Side-chain substitutions in a minibinder against a histidine phosphatase family protein

The target was a histidine phosphatase family protein from Burkholderiaceae: MKPSKVLIIRHGEKPGDPGTDALTDGAGLSTKGYERAGALAPYVPATFGKPDFLFATQASVHSNRPVETITPLASAIGLPIHDDHGDNEYGKLASKLISDDKYAGKLVLICWHHGKIPELAAALGGVPPEQHWPPTTFDRVWILDYTQASNTAILVRNQPQRLLFGDTSQ

The starting design was a minibinder of 73 residues: NVNYNDPAPVFVNYILELFGPEKAYEIFKVTARRVRRELEFGLIRDEEARRRRERELKVLLEAIEELERRLRQ

In silico complex, binder last:
Amino acid sequence: MKPSKVLIIRHGEKPGDPGTDALTDGAGLSTKGYERAGALAPYVPATFGKPDFLFATQASVHSNRPVETITPLASAIGLPIHDDHGDNEYGKLASKLISDDKYAGKLVLICWHHGKIPELAAALGGVPPEQHWPPTTFDRVWILDYTQASNTAILVRNQPQRLLFGDTSQ
Amino acid sequence: NVNYNDPAPVFVNYILELFGPEKAYEIFKVTARRVRRELEFGLIRDEEARRRRERELKVLLEAIEELERRLRQ
């Protein structure tokens, strides 16, 4: 009934974040954020395999950053981005993924806002690796691996992306 | 026609699509300047990672050169 793995990432860097520029004002990413988006396209399939489904937090009038972050990946693998759930609807998304047979045995990638990633991971049956996703952190992948757990809580792994200069090594 | 195995062409095409040639030109110049500083100051110690960043810089510089020709029309 459950996916094989669920990968959770935060959207890329926005204008005004540390180590970024402000050339791309508004609801999108910084130039560094767009570099990350471009780098995610080869990285995700090479590291985890080709996702079967892509989800992003629903865009608002003020932000389309989760969608923008995974758009190059979506193009690279020929998949749509499912963006039907707002930031606070992480529970509805999680319930769908763990109960609908469509996702059974599948690799799912979710791009979300940092404030709700721990709650999303918990709703997916995981024990988050940290109480909070740090607000200055953009270079991690949280991984729920359902193939290594039977009927018990999943210890969510926290893995470095190592895509851009300045990314953590550990 | 984009090689999705190479992040820099993906970035270049995406920026062109989102912002158009005039803004993309500005963005590519700032990005290339940042990459050049990383390479020149020896900030990337892993040799394979450094070679990859050098290839990425080449892609950015080619995009800049192409846009300079295009914008002069």
């Amino acid at each position: 009934m459950k996916p094989s793995k669920v990968l959770i990432i935060r959207h890329g860097e926005k204008p005004g974040d540390p180590g970024t520029d402000a050339l791309t004002d508004g609801a999108g990413l910084s130039t560094k954020g767009y570099e990350r988006a471009g780098a995610l396209a080869p990285y995700v399939p090479a590291t985890f395999g080709k996702p079967d489904f892509l989800f992003a937090t629903q865009a608002s009038v003020h932000s389309n950053r989760p969608v923008e972050t995974i758009t190059p990946l979506a193009s690279a693998i020929g998949l749509p981005i499912h963006d039907d759930h707002g930031d606070n609807e992480y529970g509805k998304l999680a319930s769908k993924l763990i109960s609908d047979d469509k996702y059974a045995g599948k690799l799912v990638l979710i791009c979300w806002h940092h404030g709700k990633i721990p709650e999303l991971a918990a709703a997916l049956g995981g024990v988050p690796p940290e109480q909070h996703w740090p607000p200055t952190t953009f270079d991690r992948v949280w991984i729920l691996d359902y193939t290594q757990a039977s009927n018990t809580a999943i210890l969510v792994r926290n893995q470095p992306q190592r895509l851009l200069f300045g990314d953590t090594s550990q | 026609n984009v090689n999705y195995n190479d992040p820099a062409p993906v970035f270049v095409n995406y920026i062109l699509e989102l912002f158009g040639p005039e803004k993309a030109y500005e963005i590519f110049k700032v990005t290339a300047r940042r990459v050049r500083r990383e390479l020149e100051f020896g900030l990337i110690r892993d040799e394979e990672a450094r070679r990859r960043r050098e290839r990425e810089l080449k892609v950015l510089l080619e995009a800049i050169e192409e846009l300079e020709r295009r914008l002069r029309q």

The site centred on a target helix bearing Thr31, Tyr34, Glu35 and Gly38, with Glu68 and Pro72 on another helix and Asp21 and Phe165 in loops. The binder's first helix laid mostly nonpolar side chains against Tyr34, Gly38 and Pro72, while its second and third helices each brought an arginine to Glu35. All structures and effects on binding described here came from computation, so they are plausible estimates and not measurements.

The variant with binder threonine 31 to alanine was predicted to bind worse and was dropped. The threonine, in the second helix, had rested against target Glu35, whereas alanine only grazed Glu35 and the target's own Thr31. A lone methyl group was probably too small to fill the space.

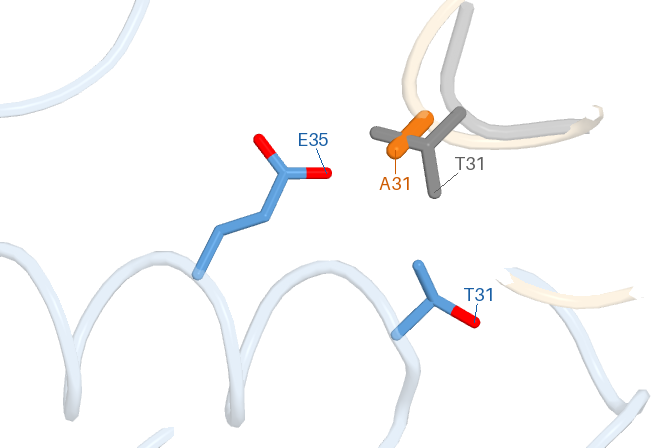
Binder threonine 31 to alanine near target Thr31 and Glu35, with the old side chain gray, the new one orange and target residues blue. Dashes in these pictures mark polar contacts in a single prediction; only those that persist from model to model count as bonds in the text.

With isoleucine 27 to lysine, also in the binder's second helix, the modelled complex strengthened, and this became the best design so far. Both side chains lay against target Thr31, but lysine ends in a charged group that may have suited these polar surroundings better. Nearby, binder Val30 moved from target Leu23 to Thr31 and binder Arg34 reached target Lys32, while binder Phe19 and Lys23 let go of the target loop.

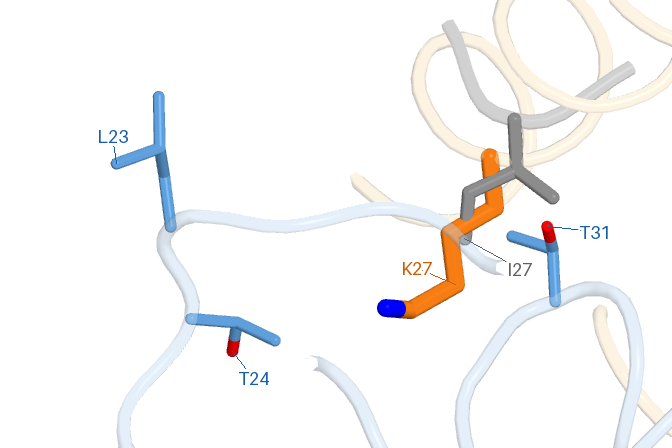
Binder isoleucine 27 to lysine, with target Leu23, Thr24 and Thr31.

The glutamate 38 to glutamine substitution, further along that helix, sharply reduced predicted affinity and was discarded. Either residue touched target Phe165, so the direct contact did not explain the loss. Elsewhere, binder Arg34 lost its hydrogen bond to target Thr31 and its contact with Lys32, which may have contributed.

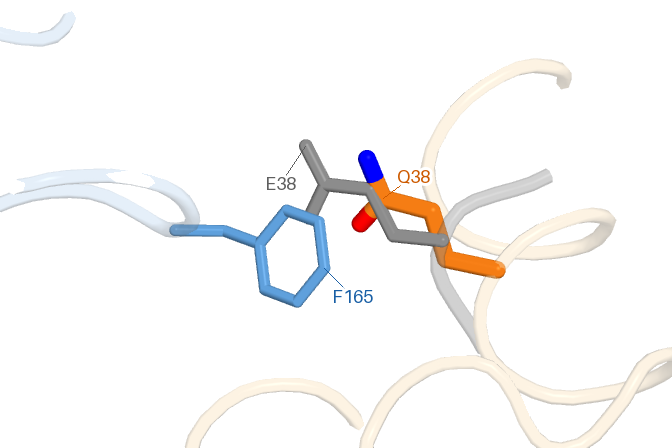
Binder glutamate 38 to glutamine beside target Phe165.

The valine 10 to leucine variant, altered in the binder's first helix, was expected to bind worse and was set aside. Valine had sat over target Gly38, where the absence of a side chain lets a partner come close. Leucine met target Pro42 instead, suggesting that it was too long for that spot.

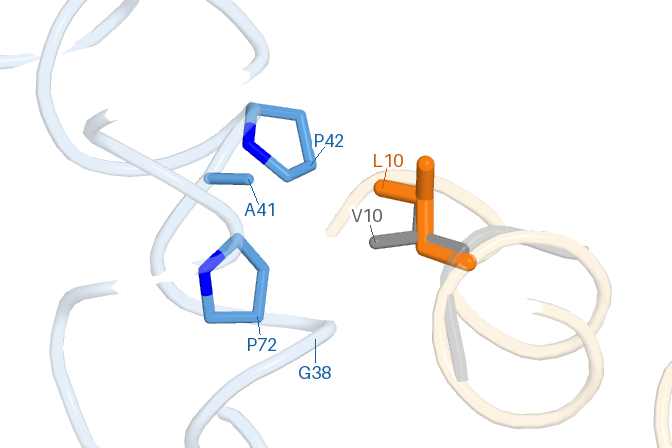
Binder valine 10 to leucine among target Gly38, Ala41, Pro42 and Pro72.

After leucine 18 to lysine in the same helix, the computed complex was about as stable as before, so leucine stayed. Lysine preserved the contact with target Tyr34 and added a salt bridge to Glu68. An exposed ion pair often gains little, because both charges must give up some contact with water.

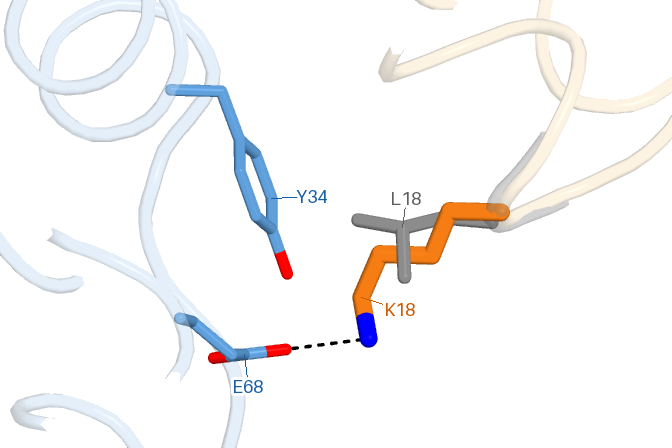
Binder leucine 18 to lysine, with target Tyr34 and Glu68.

The lysine 58 to glutamate substitution, in the binder's third helix, was neutral for predicted affinity and was not adopted. Neither residue made lasting contact with the target, which probably explains why reversing the charge mattered so little.

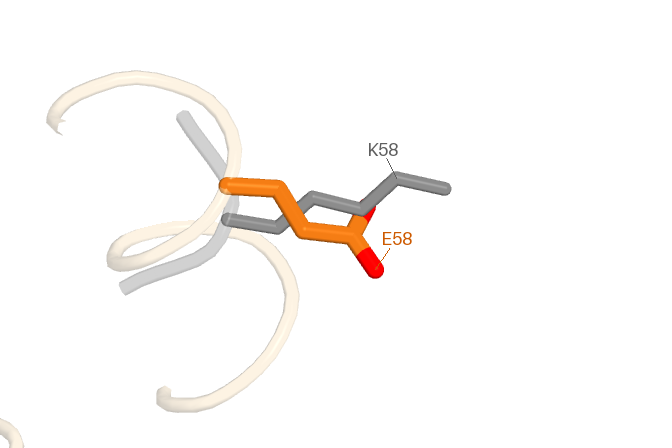
Binder lysine 58 to glutamate, with no target residue close enough to draw.

The glutamate 56 to methionine variant was predicted to bind better and became the best design so far. This third-helix position had made no steady target contact, but methionine settled against target Glu35. It plausibly helped by adding packing while removing a negative charge near an acidic residue.

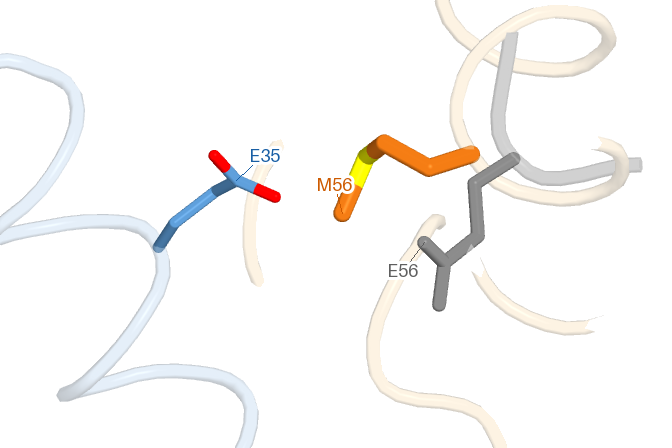
Binder glutamate 56 to methionine beside target Glu35.

With binder threonine 31 to histidine, arginine 34 to lysine, glutamate 38 to leucine and arginine 53 to histidine together, the modelled complex weakened, and none was kept. Both arginines had formed salt bridges to target Glu35, and their replacements hardly reached the target. His31 offered Glu35 a hydrogen bond and Leu38 still touched target Phe165. The lost salt bridges were a likely cause, though no substitution was tested separately.

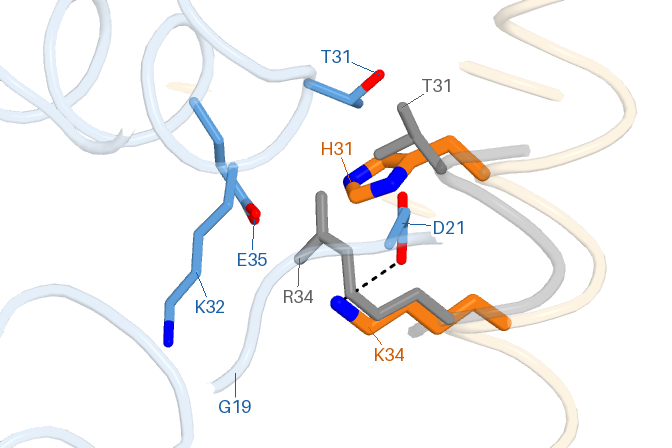
Binder arginine 34 to lysine and threonine 31 to histidine, with target Gly19, Asp21, Thr31, Lys32 and Glu35.

Combining binder proline 7 to threonine, phenylalanine 19 to leucine, valine 35 to methionine and methionine 56 to lysine greatly reduced predicted affinity, and the set was rejected. Pro7 had covered target Ala39 and Pro42, Phe19 had met target Tyr34, and Met56 had lain against target Glu35, which Val35 only brushed. The variant could not be placed reliably on the target, leaving no new contacts to interpret.

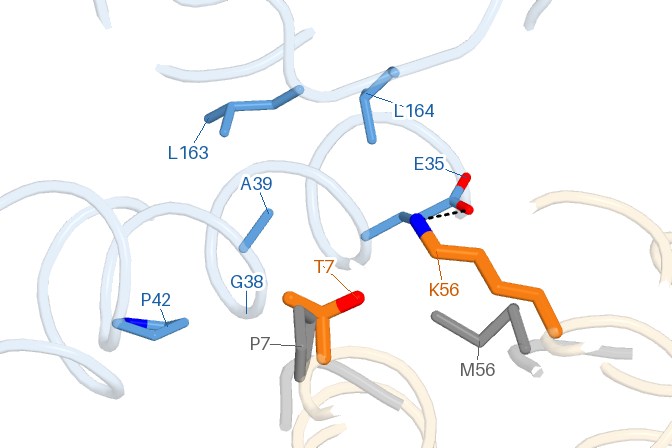
Binder proline 7 to threonine and methionine 56 to lysine, with target Glu35, Gly38, Ala39, Pro42, Leu163 and Leu164.

The variant with binder proline 9 to aspartate, leucine 18 to lysine, glutamate 38 to glutamine and lysine 58 to glutamate was predicted to bind better, and all four were carried forward. Lys18 again paired with target Glu68, Gln38 stayed on target Phe165, and binder Val10 gained contact with target Pro72. Asp9 and Glu58 had no steady partner on the target. Singly, in an earlier background, two of these substitutions had been neutral and Gln38 very unfavorable. The contacts did not account for the reversal, which suggests that a substitution's effect can depend on the rest of the sequence.

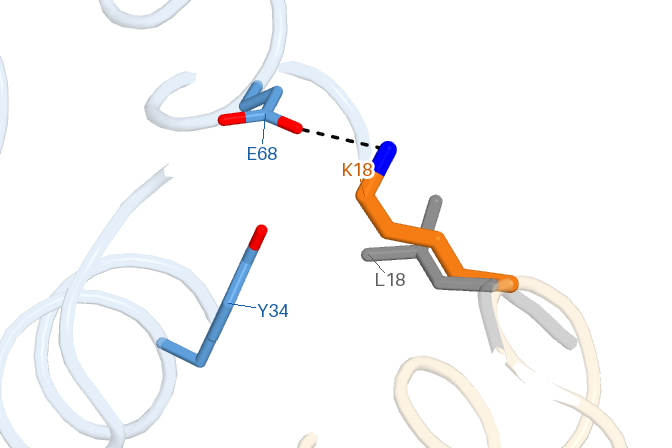
Binder leucine 18 to lysine near target Tyr34 and Glu68.

Owing to binder tyrosine 4 to glutamine, arginine 34 to methionine, glutamine 38 to arginine and arginine 52 to lysine, the computed complex weakened greatly, and the variant was dropped. Tyr4, in a loop, had rested on target Ser75 and Ala76, and Arg34 had bridged target Asp21 and Glu35. Gln38 had touched target Phe165, while Arg52 was peripheral. Methionine cannot form salt bridges, but without a dependable model of this complex the cause remained uncertain.

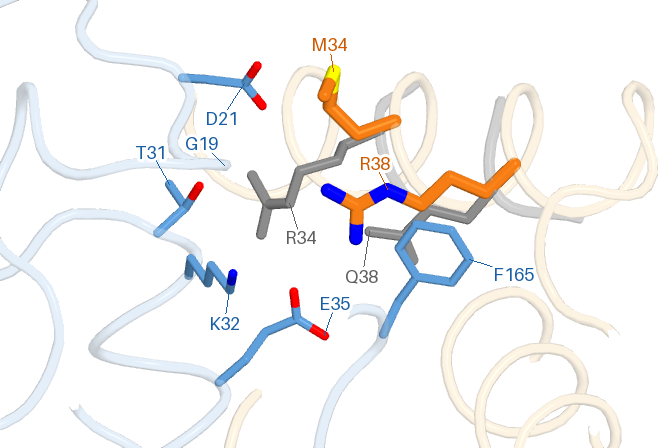
Binder arginine 34 to methionine and glutamine 38 to arginine, laid onto the earlier design's pose, with target Gly19, Asp21, Thr31, Lys32, Glu35 and Phe165.

The tyrosine 14 to serine substitution, in the binder's first helix, severely reduced predicted affinity and was not kept. Tyrosine had fitted against target Tyr34, Thr71 and Pro72 and made a hydrogen bond to the backbone of Glu68. Serine also has a hydroxyl, but without the ring it scarcely reached even Pro72.

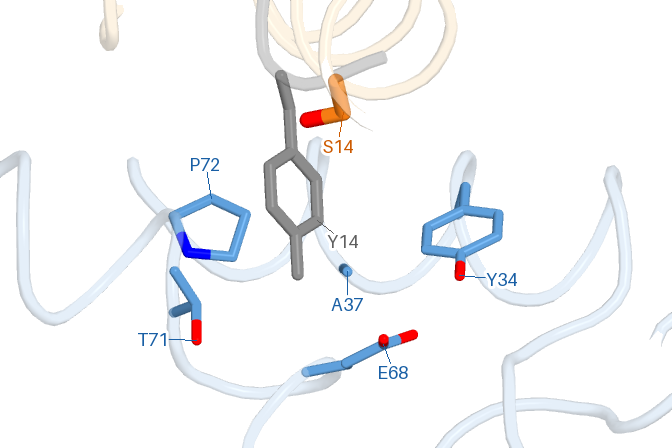
Binder tyrosine 14 to serine among target Tyr34, Ala37, Glu68, Thr71 and Pro72.

The tyrosine 14 to tryptophan variant was expected to bind worse and was dropped, although it lost less than serine had. Tryptophan retained the packing and extended it to target Ala37 and Glu68, but lacked the backbone hydrogen bond. Together, the two variants suggested that both the ring and a well-placed hydroxyl mattered.

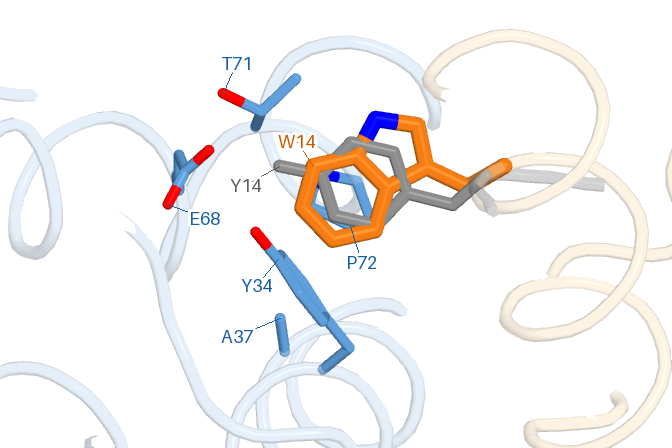
Binder tyrosine 14 to tryptophan among target Tyr34, Ala37, Glu68, Thr71 and Pro72.

With binder phenylalanine 11 to isoleucine, threonine 31 to isoleucine, arginine 52 to tryptophan and arginine 53 to phenylalanine, the modelled complex became far weaker, and the set was discarded. Ile11 kept target Tyr34 but traded Glu35 for Gly38 and Pro72, and Ile31 touched target Thr31 and Glu35. The binder shifted, with Trp52 taking over target Ala39 and Pro42 from binder Pro7, and the salt bridge from position 53 disappeared. The new nonpolar contacts apparently could not make up for the old arrangement.

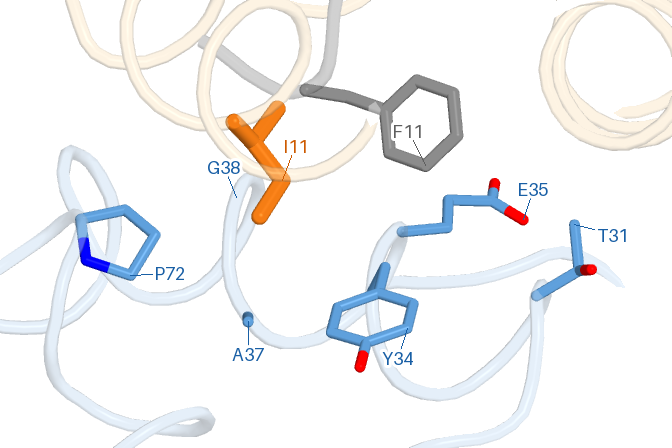
Binder phenylalanine 11 to isoleucine, with target Thr31, Tyr34, Glu35, Ala37, Gly38 and Pro72.

The binder's glutamine 38 to methionine substitution greatly lowered predicted affinity and was rejected. Methionine often suits aromatic neighbours, and it did maintain the contact with target Phe165. However, binder Lys27, Val30 and Thr31 lost their contacts with target Thr31, Asp21 and Glu35, respectively, so the second helix may have sat less well.

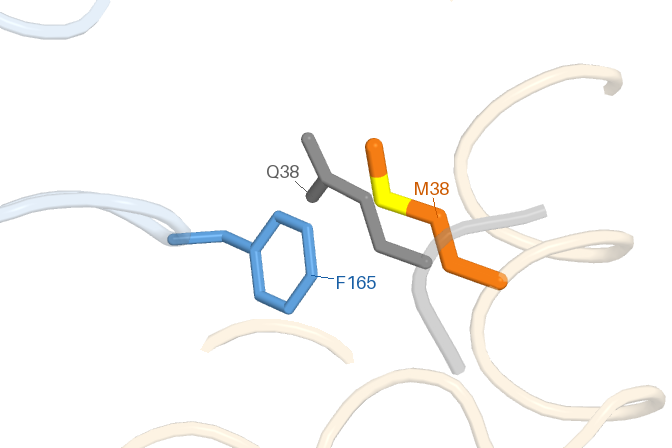
Binder glutamine 38 to methionine beside target Phe165.

The isoleucine 44 to valine variant, altered in the loop after the binder's second helix, was predicted to bind worse and was dropped. Valine still met target Phe165, and binder Leu43 joined it, so the contacts gave no clear explanation. With one carbon fewer, valine may have covered the ring less snugly.

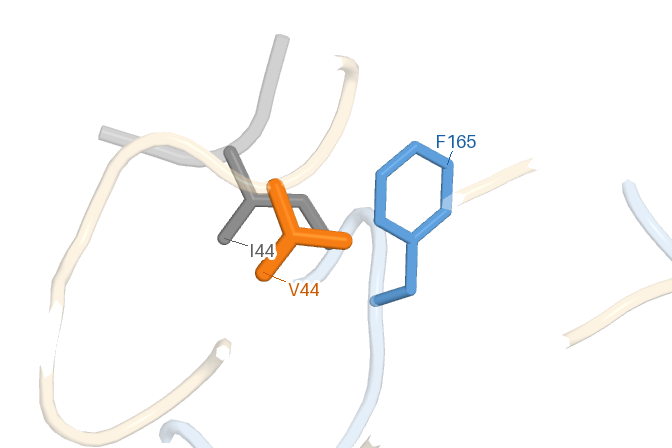
Binder isoleucine 44 to valine beside target Phe165.

The best design overall carried Asp9, Lys18, Lys27, Gln38, Met56 and Glu58. It was predicted to bind far better than the starting design, with a confidently modelled interface. Its sequence was: NVNYNDPADVFVNYILEKFGPEKAYEKFKVTARRVRRQLEFGLIRDEEARRRRERMLEVLLEAIEELERRLRQ

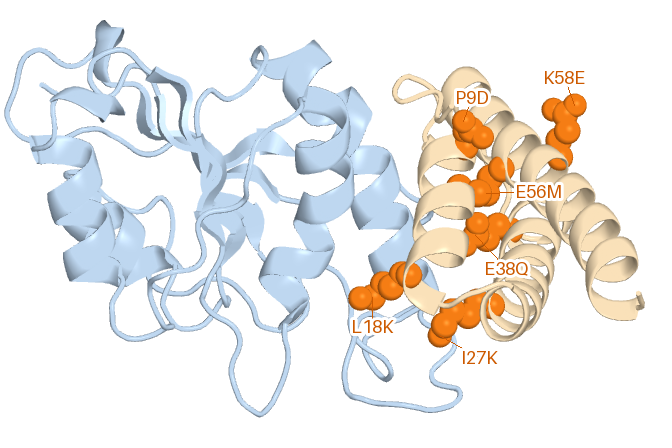
The whole final complex, with the target pale blue, the binder pale orange and side chains that differ from the start as orange spheres.

Along the binder's first helix, the predictions favored a close fit to the surface around target Tyr34, Gly38 and Pro72. The clearest preferences were tyrosine at binder position 14, with its ring and hydrogen bond, and a compact valine at 10. Binder Tyr4, Pro7, Phe11, Ile15 and Phe19 completed this face, though none was tested alone, and position 18 accepted leucine or lysine.

Around target Asp21, Thr31 and Glu35, the favored designs had lysine at binder position 27, threonine at 31 and methionine in place of an acid at 56. They also retained the salt bridges from Arg34 and Arg53. At target Phe165 they favored binder Ile44 and, in the final background, Gln38. The predictions argued against shrinking binder residues 14, 31 or 44, enlarging 10 or 14, placing methionine at 38, and combinations that removed either arginine paired with target Glu35.